The binder covers a mostly helical surface of an ABC transporter from Coriobacteriia, where nonpolar side chains lie among charged ones. The binder itself is a 63-residue minibinder that meets this surface with two helices.

Target sequence: MRELSVFVDESGNLGDDAKYYLLALVLHDQSKDVFEHIGRYESTLAQRGLRDIPLHMNPLMRANEDYKGMTAQERNRLLTCFSSFAWKCPFSYEVLSYRKSHFKSDGDLFSKMKRDLILLLFDKLETLQAYDIVKIYYDDGQGMVTDALHAAFEYALNKQAIIYRDCTPTDFRLQQIADFICEIELAAIKYEANEAGGTERIFFGTNRDFKKNYLKKLRKKRLE

Starting binder: MSLEHFERMERFVRDLLAENARRGDGGPEDREERRYLRRILRRVQRLRRQFVRELRRRRRRRR

Modelled complex:
């Protein structure tokens, strides 16, 4: 029996000032062990005297929440350590992105997203049909997103898809990877649109640095 | 999977292609969407043909 886990995160809430809405899907084949990679990441944090703060990219970049009071250098060391873990972790991903101003309403955006999710799943059907069970982890988000995910996966795969709101401790690291992916793909949009600001430059550098050190490495993991 | 499911998938993509064609304007975004939809349709059709071949193989073996 083959099981697929899908960790979902989003960027850009409805009704906020963000120009873009992103939905990231992190796909993990449950037969591929992640415990070794997590253990190595946690050991590296300890060896370097870094706190194990569950990764949350926006607060990390802005020195908010659990990152309050940390220097940019300290926060960058945390990011670098997590990035090394992410590059070695066995997952694939996809991301859907939307410019909010292109839509007349939130309903229109989510209708387009649902359609795009279905098309994405059709495009990857051969890979996805290899799994007997699909488990979707999407925490405490919007009901319209939950409905879109459930409908799209069941419609496209003609299989039972179960949505979980809570992750196990181990799965929590894959959820953090979804957050990481959202921020990197958002940064890619900002760099291409010449909208990257000081915060992006502190952690990602120039567009060339960002592509070399983050984007190219991440995009090797795009779902084929 | 079933033949009915493949037929629904093909109809879904064909309806989107028809909608794209009704917009009439051959702008870059519309052309890119059309190429994407055609690629997906070809993949779905290929998978359906593979499924039909496998069903025929199973019937021949059981005889």
């Amino acid at each position: 029996m083959r099981e697929l886990s899908v960790f979902v995160d989003e960027s850009g809430n409805l009704g906020d000032d963000a120009k873009y809405y992103l939905l990231a899907l992190v796909l993990h084949d449950q037969s591929k062990d992640v415990f070794e990679h997590i253990g190595r990441y946690e050991s590296t944090l300890a060896q370097r005297g870094l706190r194990d703060i569950p990764l949350h990219m926006n607060p990390l970049m802005r020195a908010n929440e659990d990152y309050k009071g940390m220097t940019a250098q300290e926060r960058n060391r945390l990011l670098t350590c997590f990035s090394s873990f992410a590059w070695k972790c066995p997952f694939s991903y996809e991301v859907l992105s939307y410019r909010k101003s292109h839509f007349k309403s939130d309903g229109d955006l989510f209708s387009k997203m649902k359609r795009d999710l279905i098309l994405l799943l059709f495009d990857k059907l051969e890979t996805l049909q290899a799994y007997d069970i699909v488990k979707i982890y999407y925490d405490d988000g919007q009901g319209m997103v939950t409905d879109a995910l459930h409908a799209a996966f069941e419609y496209a795969l003609n299989k039972q898809a179960i949505i979980y709101r809570d992750c196990t401790p181990t799965d929590f690291r894959l959820q953090q990877i979804a957050d990481f992916i959202c921020e990197i793909e958002l940064a890619a949009i900002k760099y291409e649109a010449n909208e990257a600001g000081g915060t992006e430059r502190i952690f990602f550098g120039t567009n060339r640095d960002f592509k070399k050190n983050y984007l190219k490495k991440l995009r090797k993991k795009r779902l084929e | 999977m079933s033949l009915e499911h493949f037929e629904r998938m093909e109809r879904f993509v064909r309806d989107l292609l028809a909608e794209n064609a009704r917009r009439g304007d051959g702008g870059p975004e519309d052309r890119e969407e059309r190429r994407y939809l055609r690629r997906i349709l070809r993949r779905v059709q290929r998978l359906r043909r593979q499924f039909v071949r496998e069903l025929r193989r199973r019937r021949r073996r059981r005889r």

All structures here are computed, so every effect on binding is a prediction, not a measurement. Residues numbered above 100 belong to the target, and the others named are the binder's. Each trial alters the working design, the best so far, and only helpful changes are carried forward.

Trial 1. His5, in the binder's first helix, hydrogen-bonds to the backbone of target Ala156 and rests against Asn158. What does p.His5Phe do?

Prediction: The change is predicted to be harmful. Phe5 touches both residues but cannot form the hydrogen bond, a loss that probably outweighs a new salt bridge from binder Arg43 to Glu126.

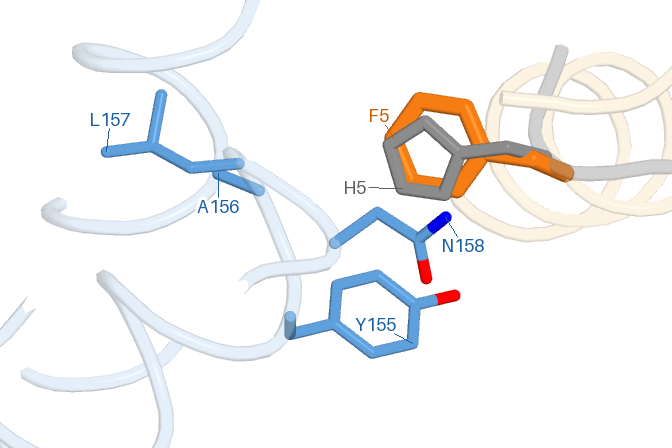
The p.His5Phe site, with the old side chain gray, the new one orange and target residues Tyr155 to Asn158 blue. These views use one predicted model apiece and draw its polar contacts as dashes; the description keeps to bonds found in a majority of the models.

Trial 2. Val13 in the first helix touches target Phe122, and Leu37 in the second touches Leu119. How do p.Val13Phe and p.Leu37Lys fare together?

Prediction: The pair is predicted to be very harmful, and the binder can no longer be placed reliably. Crowding by the ring or charge against nonpolar Leu119 could each be responsible.

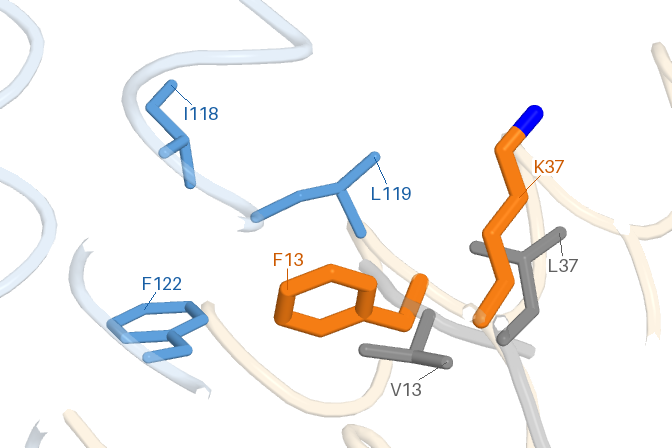
Changes p.Val13Phe and p.Leu37Lys beside target Ile118, Leu119 and Phe122.

Trial 3. Met1, in the binder's opening loop, leans on target Gln129. What follows from p.Met1Leu?

Prediction: This swap is predicted to be harmless, with no gain. Leu1 keeps the contact, as suits a nonpolar side chain of similar size.

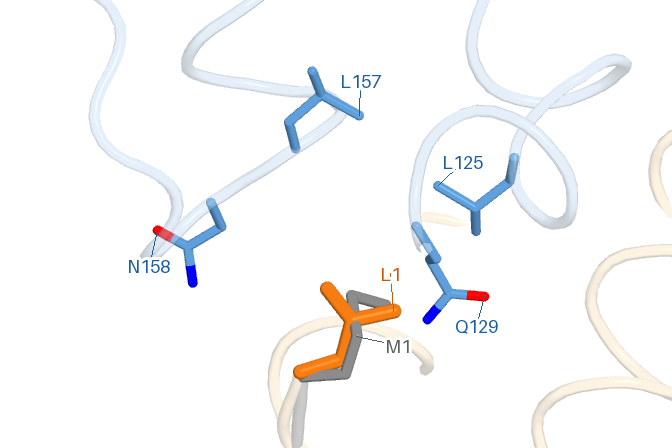
Change p.Met1Leu near target Leu125, Gln129 and Asn158.

Trial 4. Arg43, in the second helix, lies against target Asp123, forming a salt bridge and a hydrogen bond to its backbone. What about p.Arg43Lys?

Prediction: Lysine is predicted to be helpful and joins the working design. It keeps the positive charge and all three interactions, so the contacts do not explain the gain.

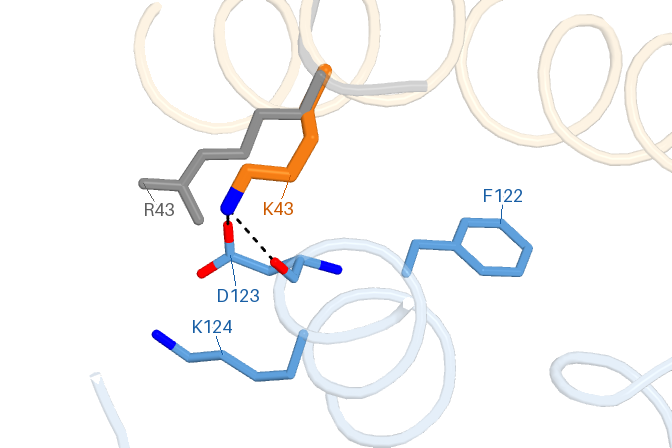
Change p.Arg43Lys with target Phe122, Asp123 and Lys124.

Trial 5. Ile40, in the second helix, nestles against target Leu119, Phe122 and Asp123. What is the effect of p.Ile40Lys?

Prediction: It is predicted to be severely harmful, leaving no dependable model of the complex. Although Asp123 offers an opposite charge, burying lysine beside two nonpolar residues probably costs too much.

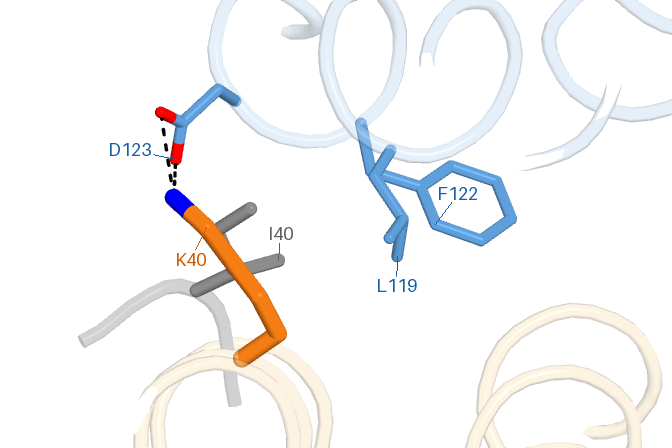
Change p.Ile40Lys among target Leu119, Phe122 and Asp123.

Trial 6. With Lys43 in place, binder Met1 still touches target Gln129. How does p.Met1Leu fare now?

Prediction: Again it is predicted to be harmless. Leu1 makes the same contact, and the working design keeps methionine.

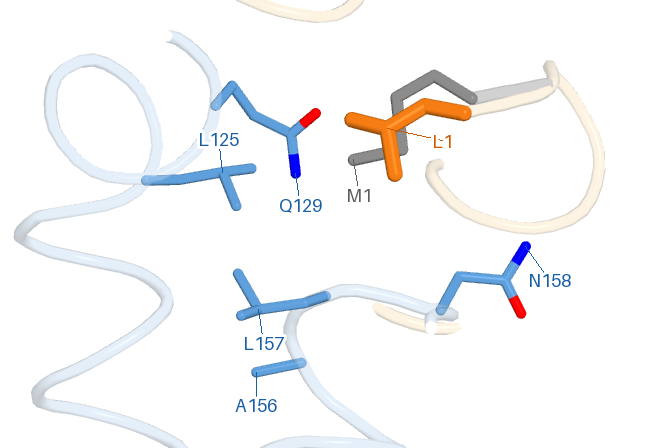
Change p.Met1Leu with target Leu125, Gln129 and Ala156 to Asn158.

Trial 7. Tyr36, in the second helix, lies on target Leu119. What happens with p.Tyr36Glu?

Prediction: The change is predicted to be harmless. Glu36 gives up that contact and sits near the likewise negative Asp123, while binder Ile40 loses touch with Phe122. The ring seems dispensable, perhaps because this position is partly exposed to water.

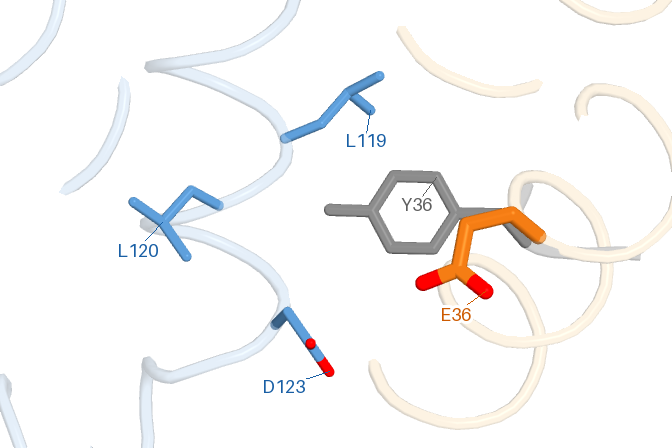
Change p.Tyr36Glu beside target Leu119, Leu120 and Asp123.

Trial 8. Farther along that helix, Leu47 meets target Leu125 and Glu126. Does p.Leu47Tyr matter?

Prediction: Tyrosine is predicted to be harmless here. It keeps only the Leu125 contact, suggesting that a ring fits but adds little.

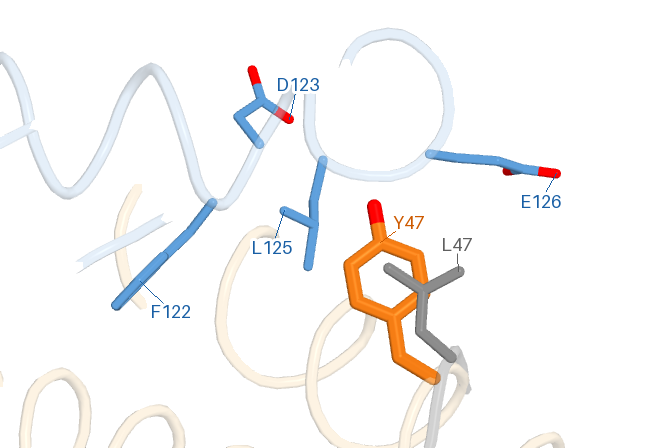
Change p.Leu47Tyr near target Phe122, Leu125 and Glu126.

Trial 9. Arg8, in the first helix, only grazes target Tyr155 and Asn158. What comes of reversing its charge with p.Arg8Glu?

Prediction: The reversal is predicted to be neutral. Glu8 and binder His5 each gain a backbone-mediated hydrogen bond with Tyr155, while Met1 leaves Gln129. These shifts may cancel out.

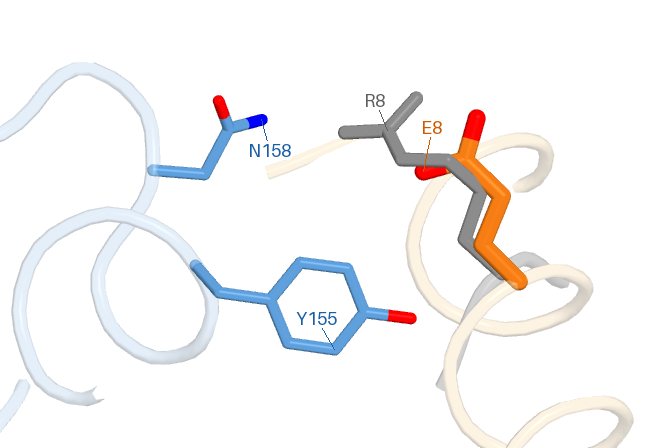
Change p.Arg8Glu with target Tyr155 and Asn158.

Trial 10. Glu19, also in the first helix, brushes target Arg115. What does p.Glu19Lys do?

Prediction: It is predicted to be harmless. Lys19 brings a positive charge near Arg115, and binder Val44 gains contact with Phe122. Water may screen the repulsion at such a glancing contact.

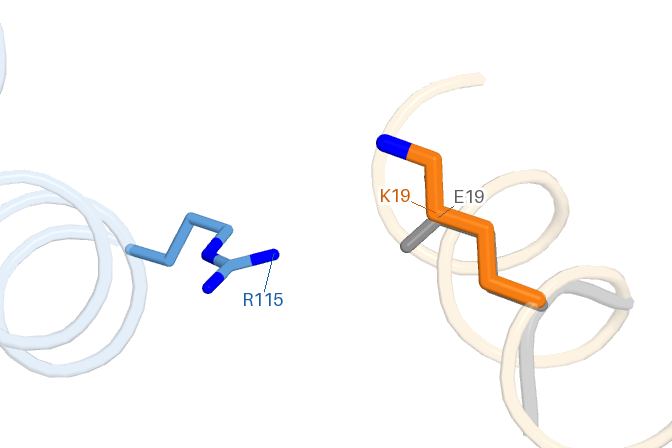
Change p.Glu19Lys beside target Arg115.

Trial 11. Binder Ile40 still sits against target Leu119, Phe122 and Asp123. How does p.Ile40Pro fare?

Prediction: Proline is predicted to be very harmful. It touches only Leu119, and binder Lys43 loses its salt bridge to Asp123. Binder Glu33 gains one with Arg115, while Arg39 presses on Asp123 and nears the positive Lys124. Proline probably distorts the helix and, like lysine, fails to replace isoleucine's nonpolar packing.

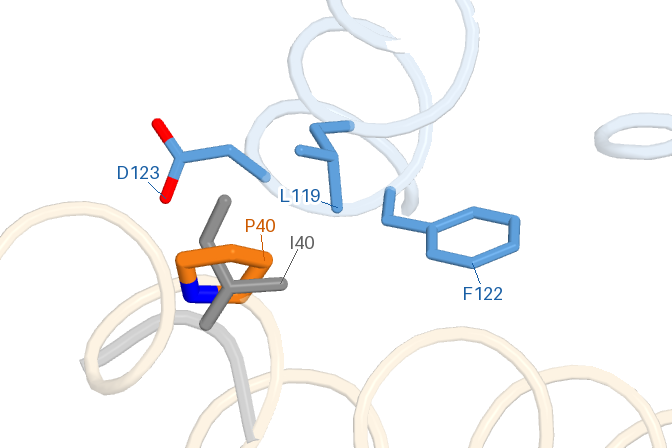
Change p.Ile40Pro among target Leu119, Phe122 and Asp123.

Trial 12. Binder His5 touches target Ala156 and Asn158 and hydrogen-bonds to the Ala156 backbone. What follows from p.His5Tyr?

Prediction: This change is predicted to be helpful and is kept. Tyr5 retains the hydrogen bond and reaches Phe122 and Leu125. Nearby, binder Met9 trades Leu125 for Ile118 and Tyr155, and Lys43 gains contact with Phe122 as Phe12 and Val13 lose it. Since phenylalanine fares worse than histidine, the likely advantage is a large ring that also donates a hydrogen bond.

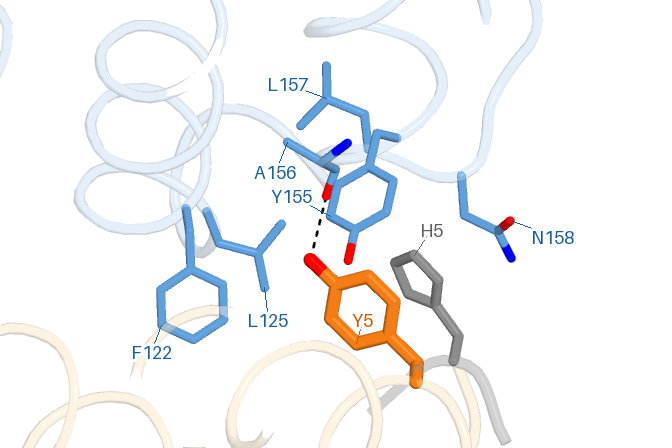
Change p.His5Tyr with target Phe122, Leu125, Ala156 and Asn158.

Trial 13. Binder Met1 now touches target Leu125 and Gln129, while Leu16 in the first helix touches Arg115 and Leu119. What do p.Met1Leu and p.Leu16Gln do together?

Prediction: The combination is predicted to be helpful, and both changes enter the working design. Leu1 keeps only Gln129, Gln16 lies along Arg115 and hydrogen-bonds to it, and binder Glu33 gains a salt bridge with Lys112. The earlier neutral results for p.Met1Leu point toward glutamine, whose amide suits arginine, but that change is not tested alone.

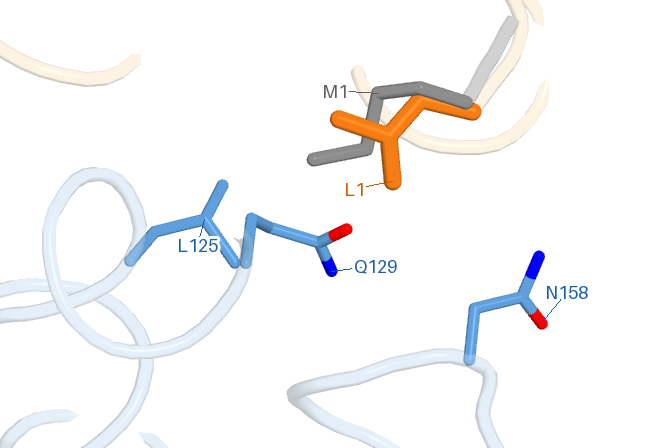
Change p.Met1Leu beside target Leu125, Gln129 and Asn158.

Trial 14. Glu29, early in the second helix, scarcely reaches target His102. What about p.Glu29Ser?

Prediction: Serine is predicted to be harmless. It makes no lasting contact, and binder Glu33 comes near the negative Asp116. Position 29 probably has little to lose.

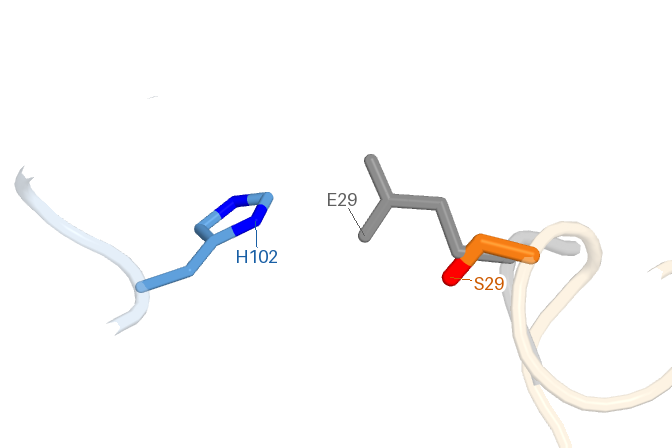
Change p.Glu29Ser with target His102.

Trial 15. Phe12, in the first helix, contacts target Arg115, Ile118, Leu119 and Tyr155. What is the effect of p.Phe12Asn?

Prediction: Asparagine is predicted to be severely harmful, and no trustworthy bound arrangement emerges. A small polar side chain presumably cannot fill the largely nonpolar space that the ring occupies.

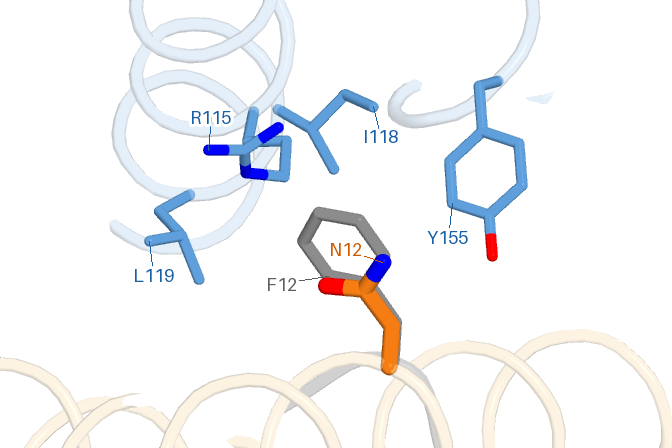
Change p.Phe12Asn, laid onto the earlier design's pose, with target Arg115, Ile118, Leu119 and Tyr155.

Trial 16. At the binder's tip, Leu1 rests on target Gln129. What happens with p.Leu1Ser?

Prediction: This is predicted to be very harmful. Ser1 holds no stable contact, binder Tyr5 loses Phe122 and Leu125, and Met9 moves from Ile118 to Leu125. New contacts of Phe12 with Phe122 and Gln16 with Leu119 do not compensate. Because trial 9 loses the Gln129 contact without cost, a sizeable nonpolar residue here may matter more for supporting the packing around Tyr5.

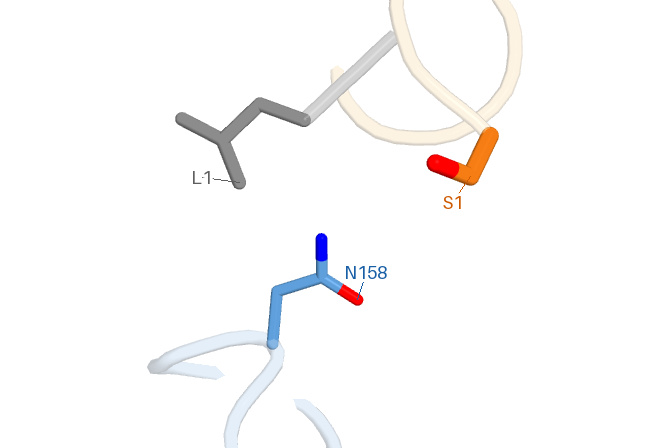
Change p.Leu1Ser with target Asn158, the old binder laid onto the new pose.

Trial 17. Leu17 in the first helix has no persistent target contact, while Arg39 in the second forms a salt bridge with target Asp123. How do p.Leu17Ile and p.Arg39Lys fare?

Prediction: Together they are predicted to be harmless. Ile17 stays off the target, Lys39 keeps the bridge, and binder Glu33 approaches Asp116. Both swaps preserve side-chain character, which probably explains the tolerance.

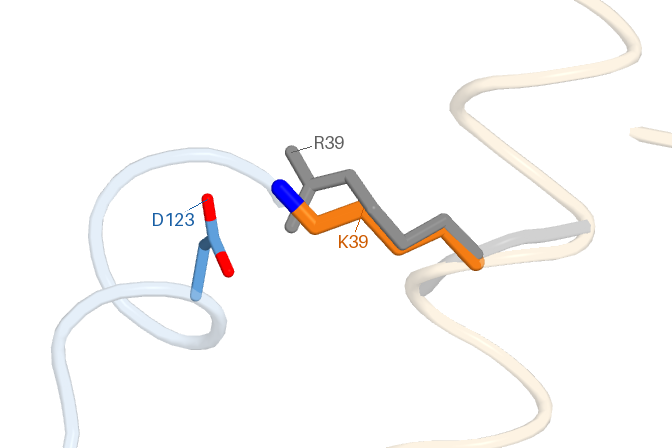
Change p.Arg39Lys beside target Asp123.

Trial 18. Binder Phe12 touches target Arg115, Ile118, Leu119 and Tyr155, and Gln16 hydrogen-bonds to Arg115. What results from p.Phe12Met with p.Gln16Asp?

Prediction: The pair is predicted to be very harmful. Met12 gains a backbone hydrogen bond with Arg115 but loses Tyr155, which gains a hydrogen bond from binder Arg8. Asp16 forms a salt bridge with Arg115 yet sits near the negative Asp116, and binder Leu1 and Tyr5 lose contacts. The missing ring, the repulsion or both may be to blame.

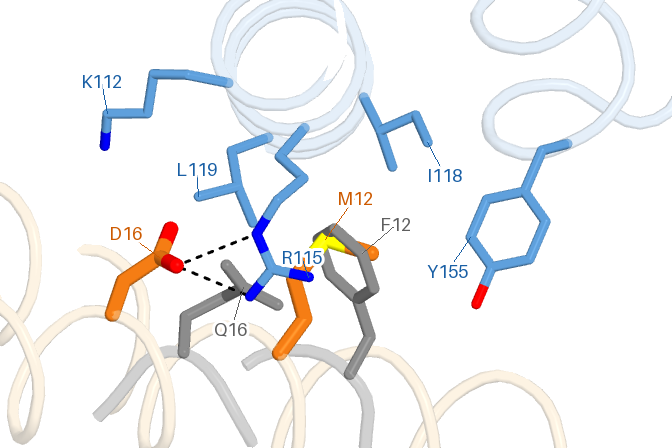
Changes p.Phe12Met and p.Gln16Asp with target Arg115, Ile118, Leu119 and Tyr155.

The best design comes from trial 13 and carries p.Met1Leu, p.His5Tyr, p.Leu16Gln and p.Arg43Lys. It is predicted to be far better than the starting binder.

Final binder: LSLEYFERMERFVRDQLAENARRGDGGPEDREERRYLRRILRKVQRLRRQFVRELRRRRRRRR

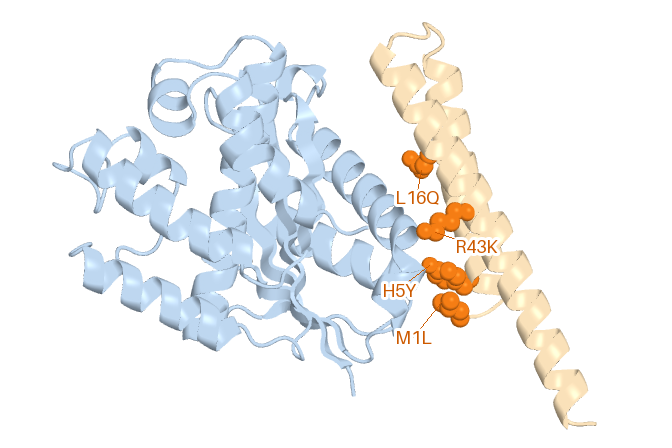
The whole final complex, with the target pale blue, the binder pale orange and side chains that differ from the start as orange spheres.

Against this target, the predictions favor a nonpolar center, with binder Phe12 and Ile40, alongside Met9, covering target Ile118, Leu119, Phe122 and Tyr155. They also favor leucine or methionine at binder position 1, and tyrosine at position 5 to combine packing with a hydrogen bond to Ala156. Around that center, they favor lysine at position 43 facing Asp123 and probably glutamine at position 16 facing Arg115, while position 39 accepts arginine or lysine. Binder positions 8, 19, 29, 36 and 47 tolerate the changes tried.

The predictions argue against serine at position 1, phenylalanine at 5, asparagine at 12, and lysine or proline at 40. They also disfavor Phe13 with Lys37 and Met12 with Asp16, each judged only as a pair.